A nanobody against a cysteine methyltransferase

The target, a cysteine methyltransferase from unclassified Candidatus Saccharibacteria: MPNADFRVRVEKIISQLPADKVTTYGDVAALAGSAYASRVVGGIAHYGNPELPWHRLVNRRGGLAVGFPGGPDVQRQLLLQDGIQCIDNKVVNFEDLRWHPNFL

The starting binder, a nanobody: QVQLQESGGGLVQAGGSLRLSCAASGNIFDFWLMGWYRQAPGKEREFVAAIIWGGSTAYADSVKGRFTISRDNAKNTVYLQMNSLKPEDTAVYYCASLANNYWGQGTQVTVSS

Modelled complex:
Amino acid sequence: MPNADFRVRVEKIISQLPADKVTTYGDVAALAGSAYASRVVGGIAHYGNPELPWHRLVNRRGGLAVGFPGGPDVQRQLLLQDGIQCIDNKVVNFEDLRWHPNFL
Amino acid sequence: QVQLQESGGGLVQAGGSLRLSCAASGNIFDFWLMGWYRQAPGKEREFVAAIIWGGSTAYADSVKGRFTISRDNAKNTVYLQMNSLKPEDTAVYYCASLANNYWGQGTQVTVSS
């Protein structure tokens, strides 16, 4: 079961996400030590540190969040500002842009 | 708990400019994603612009190049600079905390031809 330390670890991980990369709810959950808690990672975006790039969390196939605040088109445009293109609510070249941090 | 107060609306001639402000108070965790929506009489509320804490923005196609959203995180205030205004921009403009679905009371913008 995720605990308060899990949120802290999630935010630490997200703070290290390079500006031109995306990550997934599952990858962050696994890096934070609770691979089963991908939905909890998504929930943290609503109440977590506002300085963090929560818009760069996508699903395991590179798909944008249907429930993104303001809709997935808002997420798409925010990603475009980071140089990340999306087509049909999916990140283009997702596997190339998917972050693989070396601290694991 | 969250309060959003819009200001800066008014009457302006087509081609003119207005700057809207949205003063926000409350828990900073509610302000990650802020935005502006508008609603003209007899129409549904429509998206205008959004900005995240870090400064990245999104715009409706109808306002791109004419409107600029910005924020001052020290003042917890969001702005909408509206240039090259058209009569079609006439609406009540609402500030919103989109992450948690909080809305202001709205400010009227009227663009005369």

The target site joins helical residues, including H46, V74, Q77, L78 and Q81, with loop residues, including G48 to E51, W54, H55, F68 and P69. Numbering is sequential along each chain, without an antibody scheme. All structures and outcomes here are computed, and none has been tested experimentally. Each round makes swaps in the incumbent, the best binder so far.

Does the I28->V + S56->D + Y59->K + N100->H variant bind the target more tightly than the starting design?

Prediction: No, binding is far weaker. Originally, binder S56 rests against target Q81 and the Y59 backbone hydrogen-bonds to target Q77, while I28 and N100 only graze the target. The variant has no reliable pose, and no single swap can be blamed.

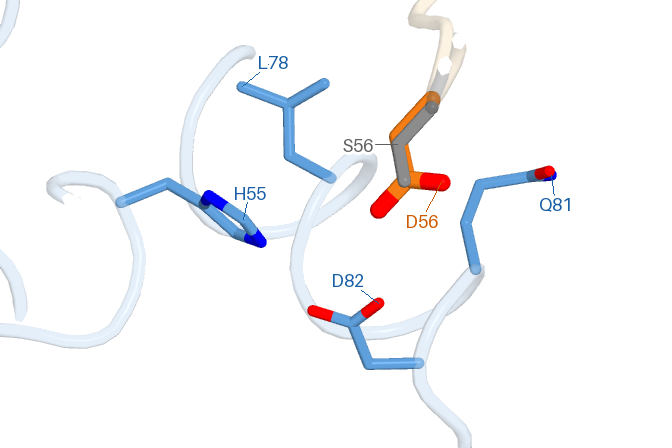
S56->D near target Q81 and D82, with the old side chain gray, the new one orange and target residues blue. Dashes in these pictures mark polar contacts in a single prediction; the text goes by what most predictions agree on, which may be fewer bonds.

Does W32->Y, in CDR1, give tighter binding than the incumbent?

Prediction: No, about as tight. The tryptophan contacts target P50, W54, H55 and F68 and hydrogen-bonds to the L52 backbone. Tyrosine keeps P50 and W54 and hydrogen-bonds to H55 instead, while binder F29 loses target G48. The new bonds may offset the lost contacts.

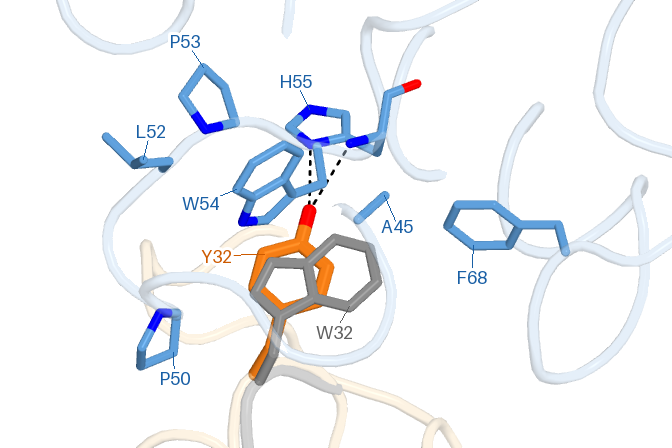
W32->Y among target P50, W54, H55 and F68.

Will Y59->A, in CDR2, let the binder engage the target more strongly?

Prediction: No, about as strongly. The hydrogen bond to target Q77 comes from the backbone and survives, so the ring appears dispensable.

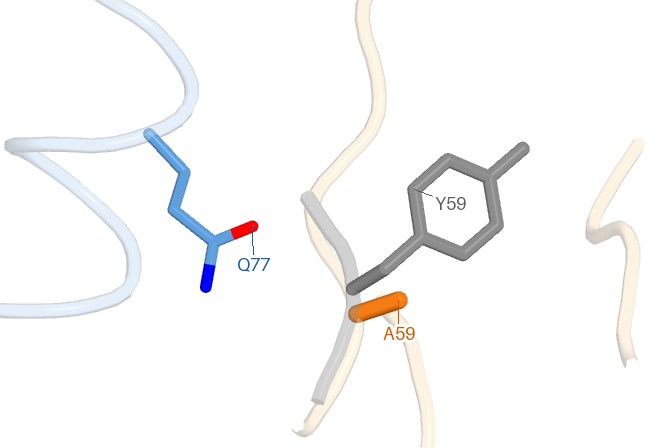
Y59->A beside target Q77.

Does I52->F, in CDR2, make the binder hold more tightly or more loosely?

Prediction: Far more loosely. Isoleucine sits against target L78, and with phenylalanine the binder finds no dependable placement. The bulky ring probably does not fit.

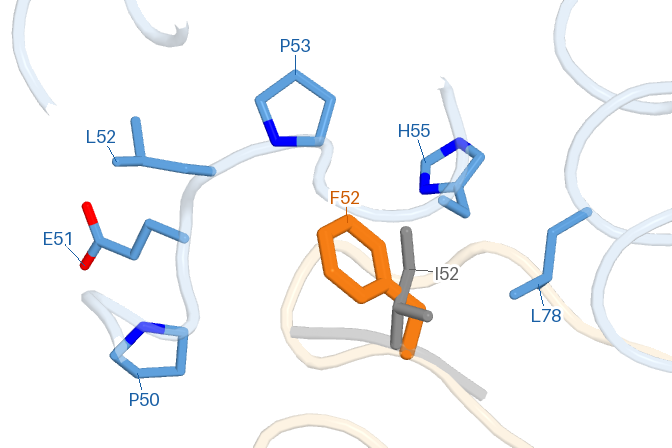
I52->F near target H55 and L78.

Does the A58->Q variant bind more tightly than the incumbent?

Prediction: No, binding is much weaker. This CDR2 alanine lies against target V74 and Q77. Glutamine leaves the pose uncertain, suggesting little room beyond a methyl group.

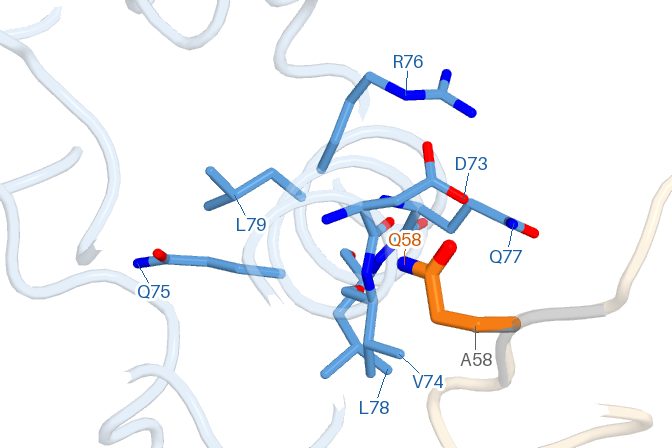
A58->Q overlaid on the incumbent's pose, near target V74 and Q77.

Does L33->M + I52->V + T57->N + Y59->D bind the target more tightly?

Prediction: No, less tightly. In CDR1, M33 reaches target F68 and V74 as well as the original P69. Binder V52 keeps target L78, D59 keeps the backbone bond to Q77, and N57 adds hydrogen bonds to Q81, although binder S56 loses its contact there. These contacts do not explain the decline.

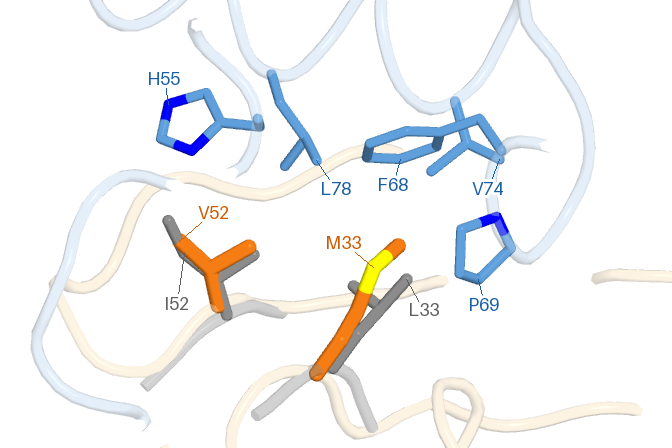
L33->M + I52->V near target F68, P69, V74 and L78.

Will I52->W + T57->I + Y59->D + L98->P strengthen the binder's hold?

Prediction: No, it is far weaker, with no settled pose. Binder T57 and L98 make only glancing contacts in the incumbent. Tryptophan is even larger than the phenylalanine tried against target L78, making it a plausible but unproven cause.

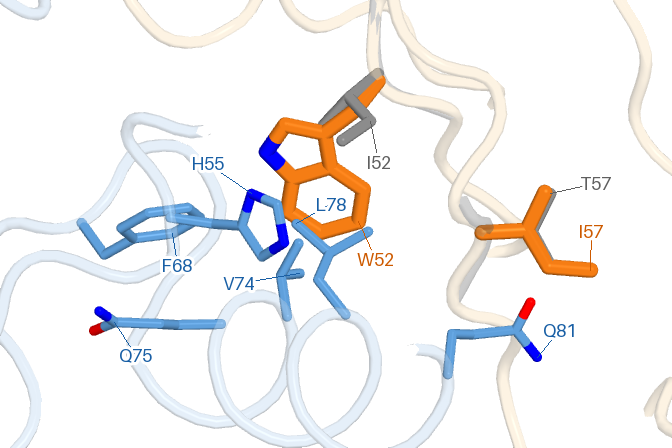
I52->W + T57->I overlaid on the incumbent's pose, near target L78 and Q81.

Does L33->Q + S56->K + T57->S + A58->M bind more tightly or more loosely?

Prediction: Much more loosely, and the binder cannot be placed reliably. Methionine may crowd target V74 and Q77, and glutamine puts a polar group where leucine meets target P69, but their effects cannot be separated.

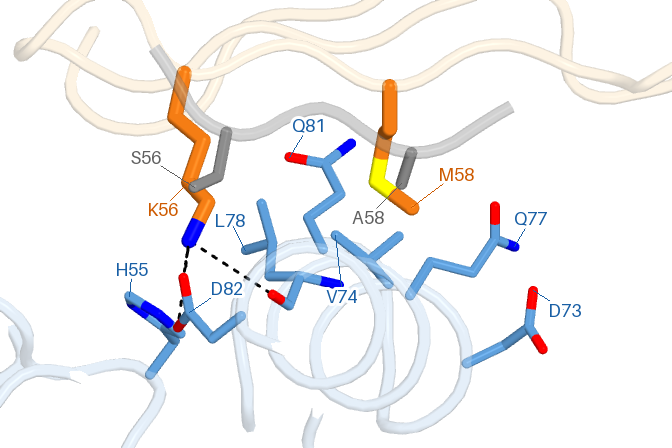
S56->K + A58->M near target V74, Q77 and Q81.

Is the F29->S + S56->T + A99->I + N100->G variant a tighter binder than the incumbent?

Prediction: No, a far weaker one. Serine removes the ring that covers target G48, N49 and P50, and isoleucine adds bulk where the CDR3 backbone hydrogen-bonds to target H46. Either could contribute to the uncertain pose.

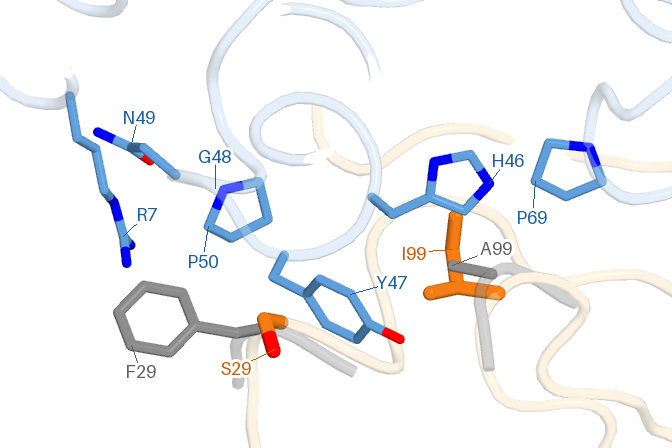
F29->S + A99->I near target H46 to P50.

Does L33->F + I52->L + W53->S + A99->N bind the target more tightly?

Prediction: No, far less tightly. The incumbent's contacts with target P69, L78, P50, E51 and H46 all involve swapped residues. No convincing pose remains to show which change matters.

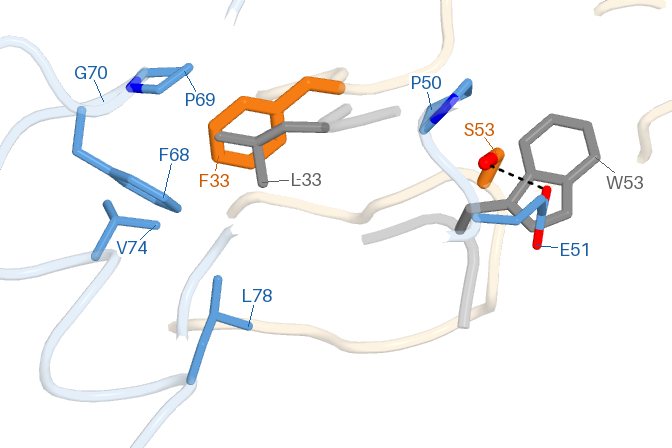
L33->F + W53->S near target P50, E51 and P69.

Will W32->V let the binder engage the target more strongly?

Prediction: No, far less strongly, without a trustworthy pose. Valine is probably too short to span target P50, W54, H55 and F68, and its side chain cannot hydrogen-bond. Since tyrosine is tolerated, the position seems to need a large aromatic.

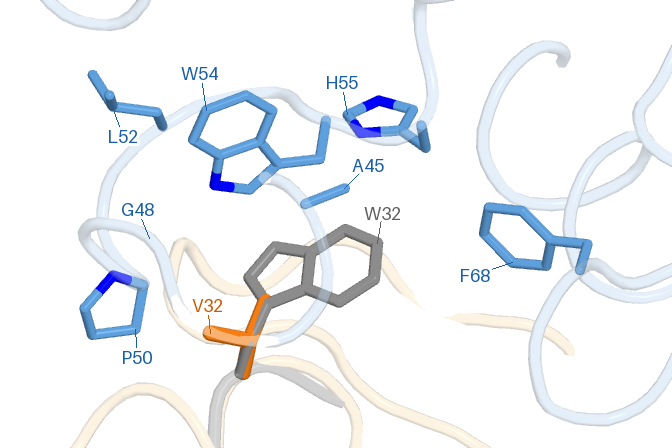
W32->V overlaid on the incumbent's pose, among target P50, W54 and F68.

Does A58->L tighten or loosen binding?

Prediction: It loosens it greatly, leaving the placement unresolved. Nonpolar leucine fares like polar glutamine against target V74 and Q77, which points to size as the problem.

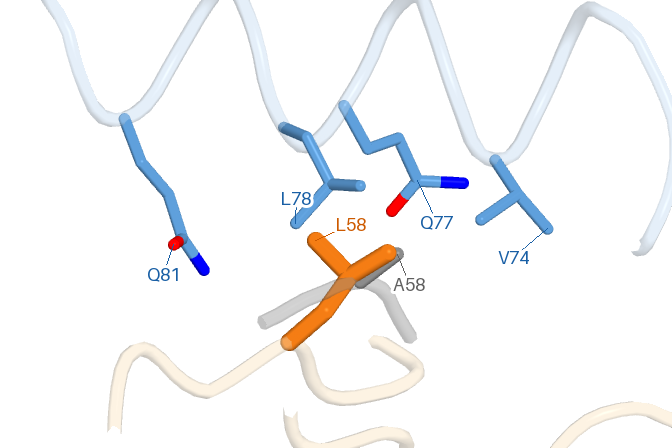
A58->L beside target V74 and Q77.

Does the F29->S + A50->K + S56->Y + N100->T variant bind more tightly than the incumbent?

Prediction: No, binding is far weaker and the pose doubtful. The ring over target G48 to P50 is gone again, and a long, charged lysine replaces an alanine that brushes target V74. Neither is tested alone.

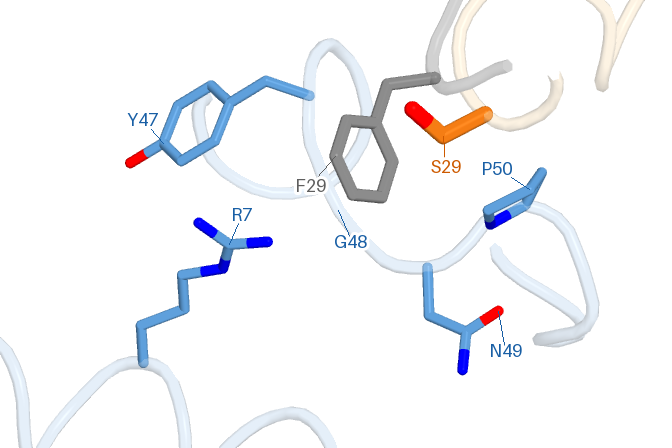
F29->S overlaid on the incumbent's pose, near target G48, N49 and P50.

Does S56->E, in CDR2, give tighter binding?

Prediction: No, less tight. Glutamate keeps serine's contact with target Q81 but brings a negative charge close to target D82. Repulsion is the likely cost, and may also affect the earlier aspartate.

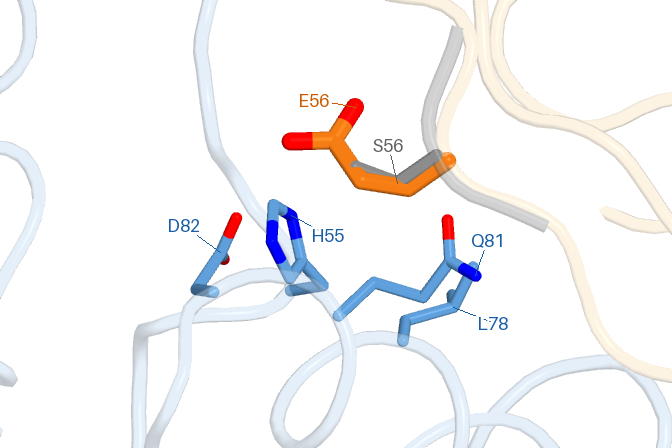
S56->E near target Q81 and D82.

Will W53->G, in CDR2, make the binder engage more strongly?

Prediction: No, less strongly. Tryptophan lies against target P50 and E51, whereas glycine offers only a backbone hydrogen bond to P50. Binder W32 also loses its bond to target L52. The new bond apparently cannot replace the ring's broad surface.

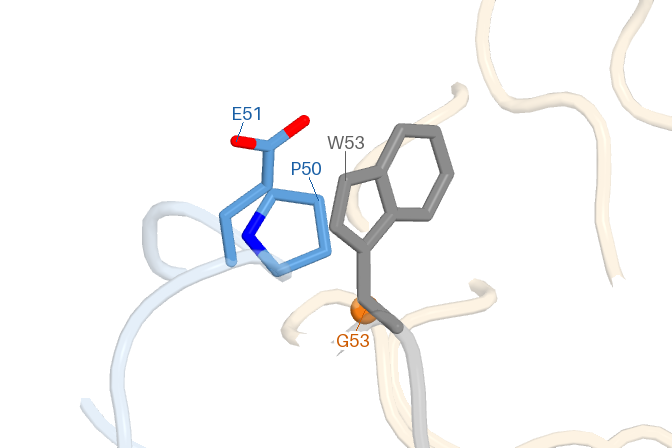
W53->G beside target P50 and E51.

Does F29->Y + S56->L + T57->Y + N101->G bind more tightly or more loosely?

Prediction: Far more tightly, and this variant becomes the incumbent. Binder Y29 keeps target G48, N49 and P50. Binder L56 adds target H55 to Q81, without bringing a charge near D82. Where threonine only grazes the target, Y57 rests on Q81 and hydrogen-bonds to it through the backbone. Position 101 has no steady contact before or after. Fuller packing around target Q81 may explain the gain, though no swap is isolated.

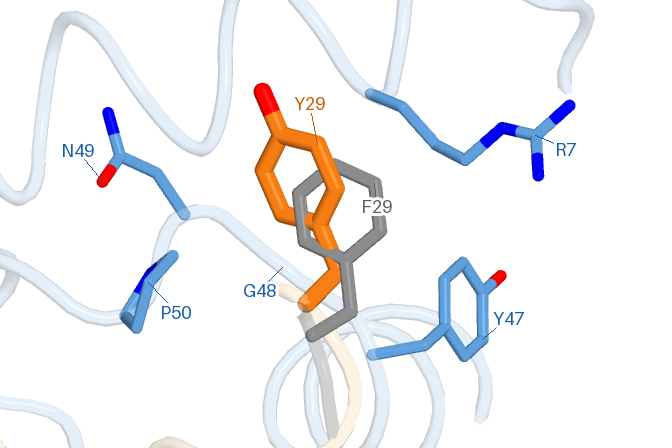
F29->Y beside target G48, N49 and P50.

Does the I28->L + Y57->R + A58->L + Y59->V variant bind more tightly than the new incumbent?

Prediction: No, binding is far weaker, with no credible pose. Arginine replaces the ring against target Q81, and leucine at 58, already very harmful alone in the starting design, may be enough to explain the drop.

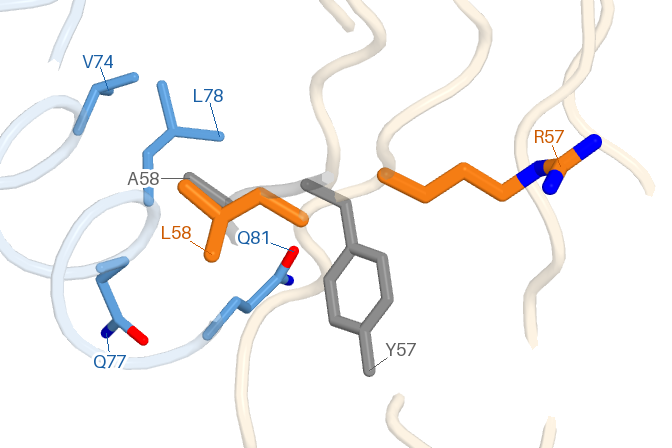
A58->L + Y57->R near target V74, Q77 and Q81.

Does L33->I bind the target more tightly than the incumbent does?

Prediction: Yes, more tightly, and the swap is kept. Both side chains contact target P69. Binder W32 loses target H55 and its bond to L52, and binder N100 loses a bond to the target H46 backbone. The contacts do not explain the gain, though isoleucine's branching may seat the loop differently.

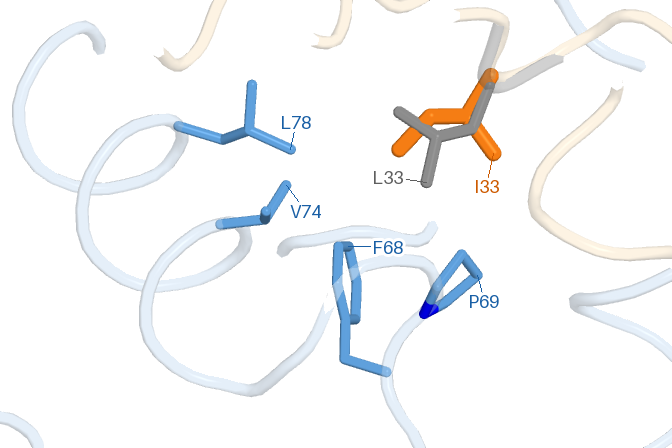
L33->I near target F68 and P69.

The best design overall carries F29->Y + L33->I + S56->L + T57->Y + N101->G and is predicted to bind far more tightly than the start, with a confidently modelled interface.

Its sequence: QVQLQESGGGLVQAGGSLRLSCAASGNIYDFWIMGWYRQAPGKEREFVAAIIWGGLYAYADSVKGRFTISRDNAKNTVYLQMNSLKPEDTAVYYCASLANGYWGQGTQVTVSS

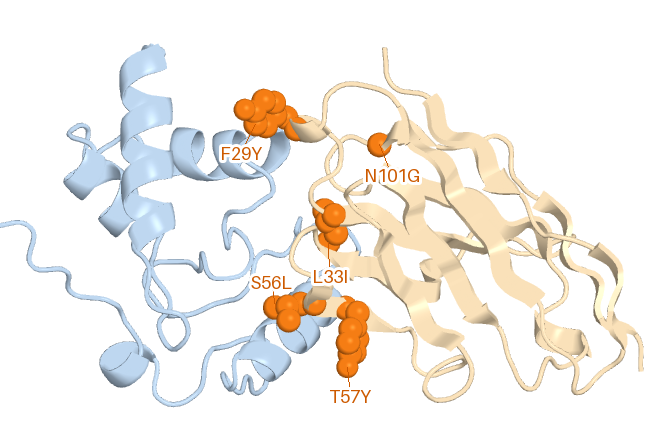
The final complex, with the target pale blue, the binder pale orange and side chains that differ from the start as orange spheres.

The predictions favor aromatic side chains at binder positions 29, 32 and 53, gathered around target P50, with W32 also reaching target W54 and F68. They favor isoleucine at 33 against target P69, which binder L98 and A99 also touch, and keeping isoleucine at 52 against target L78. Binder position 58 should stay small against target V74, which framework F47 also contacts. Leucine at 56 and tyrosine at 57 appear to suit target Q81, though they are supported only as part of a group, while 59 contributes through its backbone.

The predictions argue against larger side chains at binder position 58, a ring at 52, small residues at 32 or 53, and a negative charge at 56 beside target D82.